Client: Which surface of the target does this nanobody cover?

Consultant: The target is a four-helix bundle protein from Bacteroidota, and the nanobody lies across a mostly helical face where leucines sit among charged and polar side chains. All the structures and binding outcomes here come from computer prediction, not measurement.

Client: Here are the sequences, each numbered sequentially rather than by an antibody scheme.

Target: MKQVFDLEERMANYSALVLSFCDSIQKTYAGSTIANQLTRSGISVALNYAEAQSAESRKDFVHKMKISLKESRESYMCLRIISKSSLQKSDEMLLNLLKETNELISILVKSIETAKRNLENGNK

Starting nanobody: EVQLQASGGGLVQAGGSLRLSCAASRSISDFIVMGWYRQAPGKQRELVASILSDGLIIYPDSVKGRFAISRDNAENTVYLQMNSLKPEDTAVYYCNTQIYGQRDFWGQGTQVTVSS

Backbone model:
Amino acid sequence: MKQVFDLEERMANYSALVLSFCDSIQKTYAGSTIANQLTRSGISVALNYAEAQSAESRKDFVHKMKISLKESRESYMCLRIISKSSLQKSDEMLLNLLKETNELISILVKSIETAKRNLENGNK
Amino acid sequence: EVQLQASGGGLVQAGGSLRLSCAASRSISDFIVMGWYRQAPGKQRELVASILSDGLIIYPDSVKGRFAISRDNAENTVYLQMNSLKPEDTAVYYCNTQIYGQRDFWGQGTQVTVSS
């Protein structure tokens, strides 16, 4: 229970950092477009993870965790695009988000693998 | 446990070049990021360059175009090529890495001094 609560809080903090970073991005058409995409995906990471904690079945849990993973990967690609386009104002905020997104992706992959093995072993 | 050994610092005249090396005690292919930071006396440590596991590289504007980070997975080493050095680049340079689920690991610093 505590490990689950800690990760949920971590993902909420991640989404908050995404919001702050997006507010700092250059206010050009391109900057506004990518910031909007990243805002939606970065918040969805936490929202889908939180929904997974109240999943109705192990299959439902895996499904919602996969959505959180998908959103994490989308967020990472948005951050890469921002970097390649030099749209960020703070290189350190960008680096921190890239590092944290990578960690969340790794955590989600491992959690999904474990849950899928439990489904395969648990026919009851 | 990771040990990082930074080397290649020294005294150089403005406009000159230096190449820093950071050798890791284990395979660097498992690292989320490797990077270089610097700290001048009385100032906070600041990012100079980083390279992520997928090859994405980040430079702050102060060094962009002058510094180049690269890695050699076979030698477990990350390099920082510093060109067109300025007196403002004078600092202790530290290499750093992060492994999944672990705290940052830091190398010992190497002094870079750029004379005018």

How do they fit together?

Consultant: The binder's CDR2 covers the target's L94, L95 and L98 and reaches Y76 and R80. CDR1 and CDR3 meet the target's K99, N102, E103 and S106. Each candidate is compared with the parent sequence, meaning the best design so far.

Client: The first candidate combines I32Y in CDR1 with L52F in CDR2. What happens?

Consultant: Predicted affinity falls sharply. The binder's I32 rests against the target's N102; tyrosine adds contact with K99 and a hydrogen bond to E103. F52 touches the target's L95 as well as L98, while the binder's S50 loses L95. The rings may crowd the interface despite their new contacts, but neither change can be blamed alone.

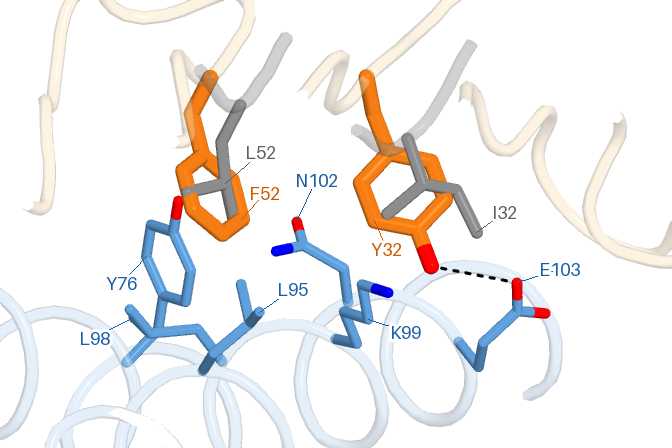
I32Y and L52F near the target's L95, L98, K99, N102 and E103, with old side chains gray, new ones orange and target residues blue. Throughout, dashed lines are the polar contacts of just the one model drawn; the description keeps to bonds found in a majority of the models.

Client: What about L52Q by itself?

Consultant: It is predicted to weaken binding greatly, and the nanobody can no longer be placed reliably. L52 lies against the target's L98, so a polar amide probably suits this oily spot poorly.

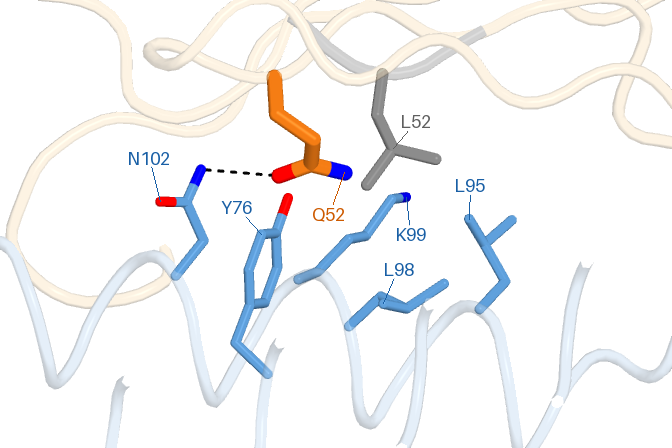
L52Q with the target's Y76, L95, L98, K99 and N102.

Client: And S50T in CDR2 with G101A in CDR3?

Consultant: The pair is computed to be strongly unfavorable, with no trustworthy binding position. In the parent sequence, S50 touches the target's L95, and the G101 backbone hydrogen-bonds to E103. Each change adds a methyl group, which might crowd L95 or restrict the loop's shape; their effects cannot be separated.

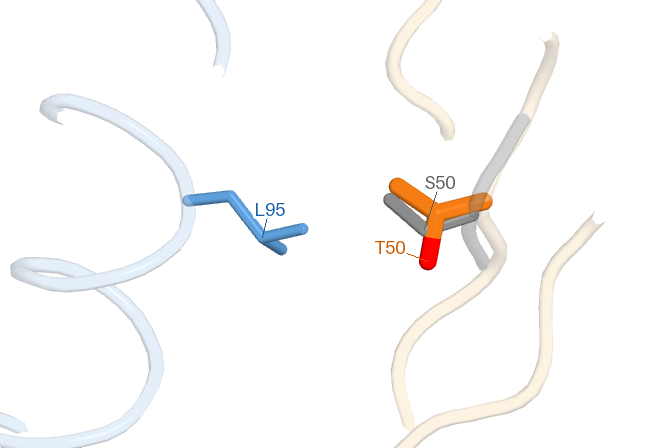
S50T beside the target's L95.

Client: How does D104E in CDR3 fare?

Consultant: Predicted affinity rises. Both aspartate and glutamate form a salt bridge with the target's K99, so the contact itself does not explain the gain, though the longer side chain may reach the lysine with less strain. D104E joins the parent sequence.

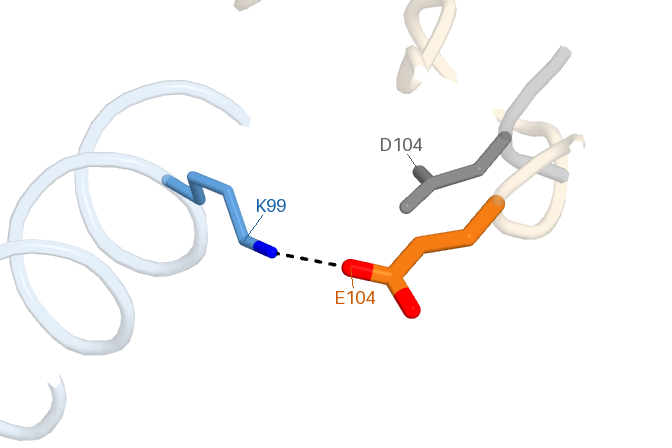
D104E beside the target's K99.

Client: What does Y100F, also in CDR3, do?

Consultant: Predicted affinity is about the same. In the current parent, Y100 hydrogen-bonds to the target's N102 and leans against N102 and S106. Phenylalanine gives up that bond but keeps both neighbors and touches E103, suggesting the hydroxyl is dispensable. The parent keeps tyrosine.

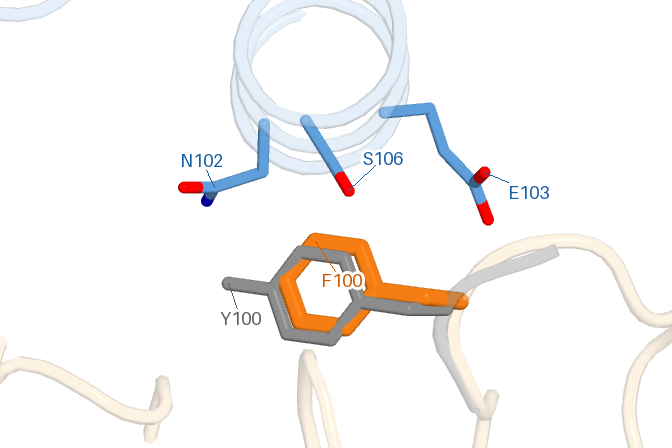
Y100F with the target's N102, E103 and S106.

Client: Suppose we pair D54G in CDR2 with Y100Q?

Consultant: That candidate is predicted to bind far more weakly. The binder's D54 makes a hydrogen bond to the target's Y76 and a salt bridge with R80, whereas glycine holds no lasting contact. Q100 leaves N102 and S106 for Y76, and the nanobody shifts. Losing anchors on both sides of the site could explain this, although their shares are unknown.

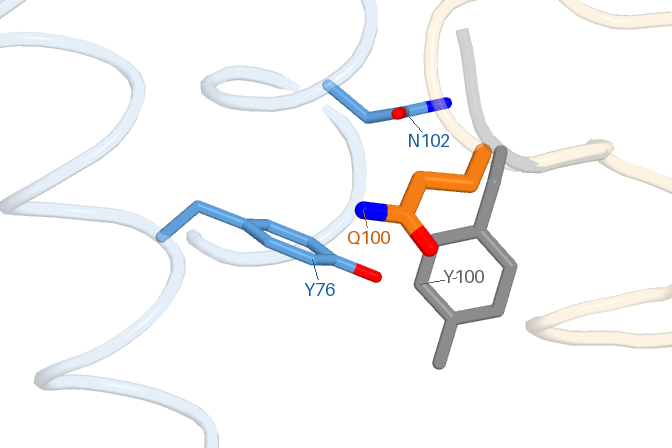
Y100Q near the target's Y76 and N102, with the old binder laid onto the new pose.

Client: What about I58V in CDR2?

Consultant: This change is computed to be unfavorable. Isoleucine spans the target's D91, L94 and L95, while valine, a carbon shorter, retains only D91. The extra reach apparently helps bury the leucines.

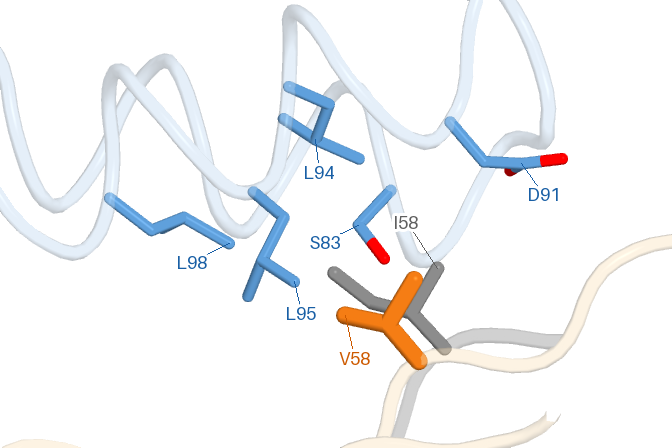
I58V with the target's D91, L94, L95 and L98.

Client: And S53N in CDR2 together with I99V in CDR3?

Consultant: Together they are predicted to strengthen binding. The binder's S53 has no persistent contact, while asparagine grazes the target's Y76 and N102. V99 only brushes E103, as isoleucine does. Nearby, the binder's L56 gains contact with R80 and K84, so CDR2 may sit more snugly. Neither change earns the credit alone, and both are carried forward.

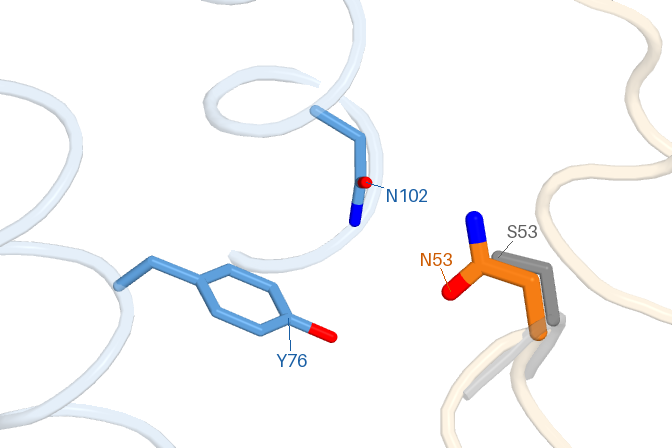
S53N near the target's Y76 and N102.

Client: How do Q98D and V99N behave in CDR3?

Consultant: Predicted affinity drops steeply. The binder's Q98 touches the target's K99 and hydrogen-bonds to E103. Aspartate gains a salt bridge with K99 but puts a negative charge near E103, and N99 loses valine's faint contact. The binder's D54 also loses its bridge to R80. Charge repulsion is a plausible cause, though the changes are not isolated.

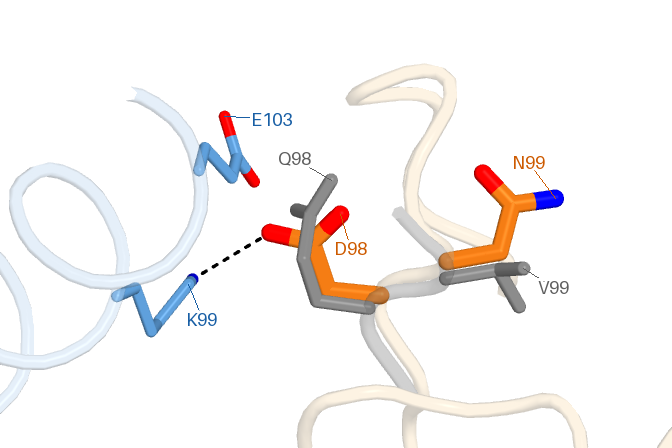
Q98D and V99N with the target's K99 and E103.

Client: What if N53S restores the serine, alongside Y100E?

Consultant: The combination is predicted to weaken binding. S53 loses asparagine's light contacts, and E100 merely skims the target's Y76 and N102, where tyrosine lies along N102 and S106. The nanobody shifts, losing hydrogen bonds from its framework L47 to the target's E92 and from D54 to Y76. This fits a preference for a ring at binder position 100, but the reversion may contribute.

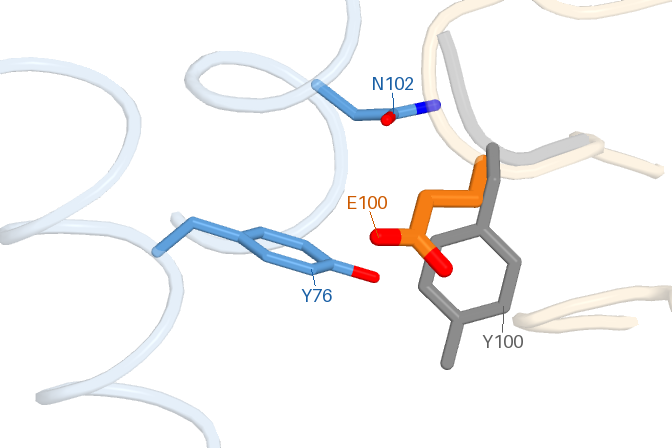
Y100E near the target's Y76 and N102, with the old binder laid onto the new pose.

Client: What does L52A do?

Consultant: It is computed to be highly unfavorable, leaving no dependable picture of the complex. Alanine is nonpolar but probably too short to cover the target's L98. Taken with glutamine, this suggests the position needs both size and hydrophobicity.

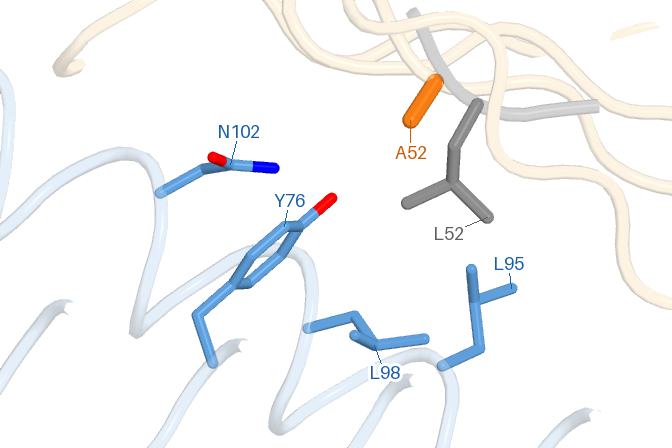
L52A with the target's Y76, L95, L98 and N102.

Client: And N53R with D54F?

Consultant: This candidate is predicted to bind more weakly. R53 finds no stable partner. F54 lies against the target's R80 and K84, but cannot make aspartate's salt bridge or its hydrogen bond to Y76, and the nanobody shifts. Swapping an acid for a ring and adding arginine plausibly suits this basic patch poorly, though either change could dominate.

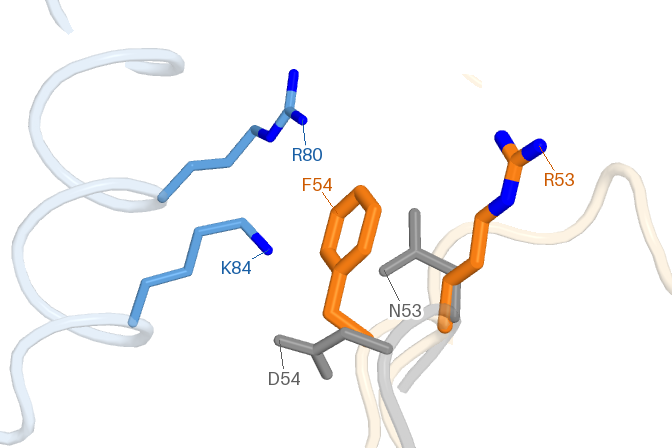
D54F and N53R near the target's R80 and K84, with the old binder laid onto the new pose.

Client: What happens with V33S in CDR1?

Consultant: Predicted affinity rises. Serine touches the target's K99 just as valine does, and the new contacts appear elsewhere: the binder's L52 reaches L95, its Q98 hydrogen-bonds to K99, and its Q102 meets R10. A smaller side chain may let the loops settle closer. V33S enters the parent sequence.

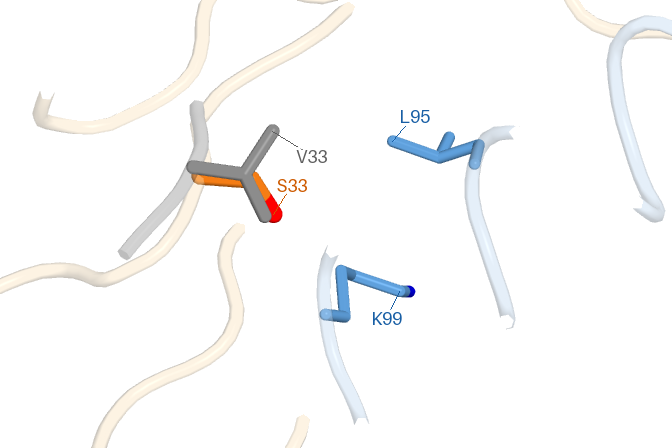
V33S with the target's L95 and K99.

Client: How about S33E at that same position?

Consultant: The change is predicted to weaken binding severely. Glutamate keeps serine's contact with the target's K99 and adds a salt bridge, but it also presses against the like-charged E103. The binder's L52 loses L95, and its D54 loses the bridge to R80. Bulk and repulsion probably outweigh the new attraction.

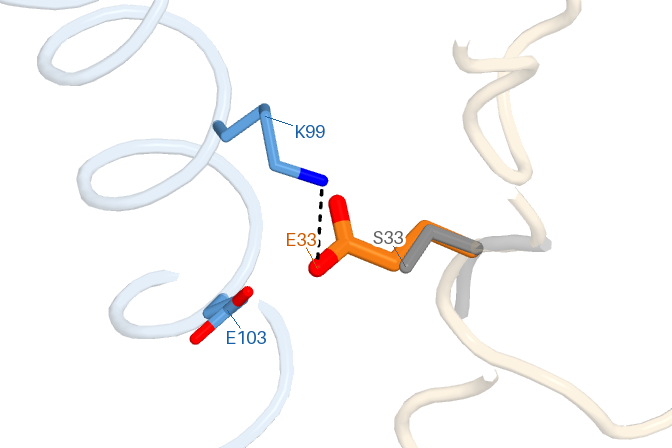
S33E near the target's K99 and E103, with the old binder laid onto the new pose.

Client: And Y59N in CDR2?

Consultant: Predicted affinity is essentially unchanged. Either side chain only grazes the target's D91, while the binder's neighboring I58 trades L95 for L98. The position seems peripheral, and the parent sequence stays as it is.

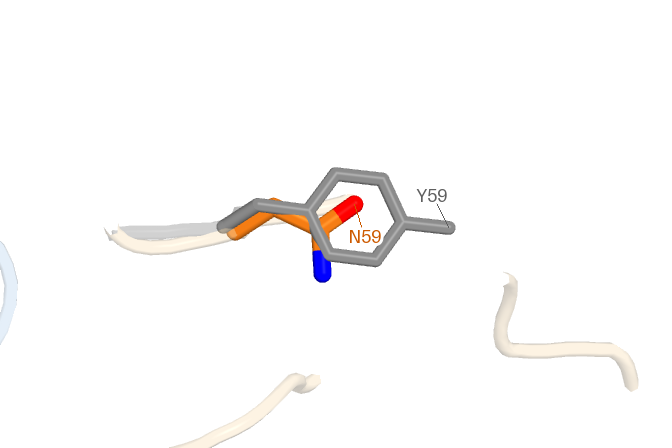
Y59N, with no target residue close enough to be drawn.

Client: What about Q102L in CDR3?

Consultant: Predicted affinity falls a long way. The binder's Q102 touches the target's R10 and E103, hydrogen-bonding to E100 and, through a backbone bond, to E103. Leucine instead meets the target's F5, D6 and L7, with the nanobody docked differently. Its side chain cannot hydrogen-bond, which may undermine the original arrangement.

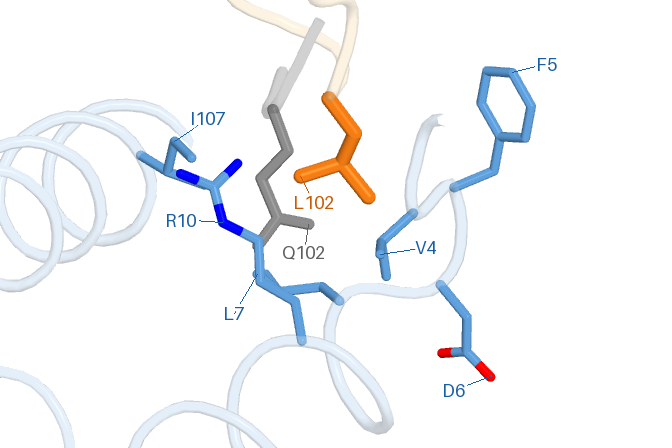
Q102L near the target's F5, D6, L7 and R10, with the old binder laid onto the new pose.

Client: Which design comes out best overall?

Consultant: The one carrying V33S, S53N, I99V and D104E. It is predicted to bind far more tightly than the starting nanobody, with a confidently modelled interface.

Its sequence is: EVQLQASGGGLVQAGGSLRLSCAASRSISDFISMGWYRQAPGKQRELVASILNDGLIIYPDSVKGRFAISRDNAENTVYLQMNSLKPEDTAVYYCNTQVYGQREFWGQGTQVTVSS

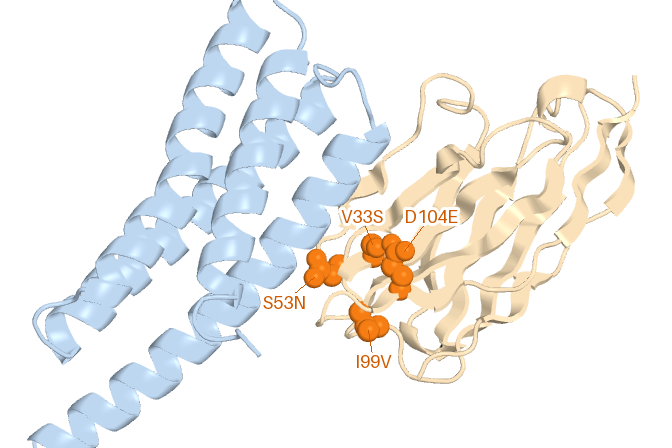
The final complex, with the target pale blue, the binder pale orange and side chains that differ from the start as orange spheres.

Client: So what does this target want from a binder?

Consultant: The predictions favor substantial aliphatic side chains over the target's L94, L95 and L98: leucine at binder position 52 and isoleucine at 58. Shortening either is unfavorable, as is glutamine at 52. Around that core, they favor glutamate at 104 for the target's K99, small serine at 33, and glutamine at 102 for the target's E100 and E103.

From combined changes, and so less certainly, they favor aspartate at binder position 54 for the target's Y76 and R80, an aromatic ring at 100 along N102 and S106, neutral glutamine at 98, and N53 together with V99. They argue for caution over extra bulk at binder positions 32, 50, 52 and 101, and against acids at 33 or 98, where reaching the target's K99 also means approaching E103.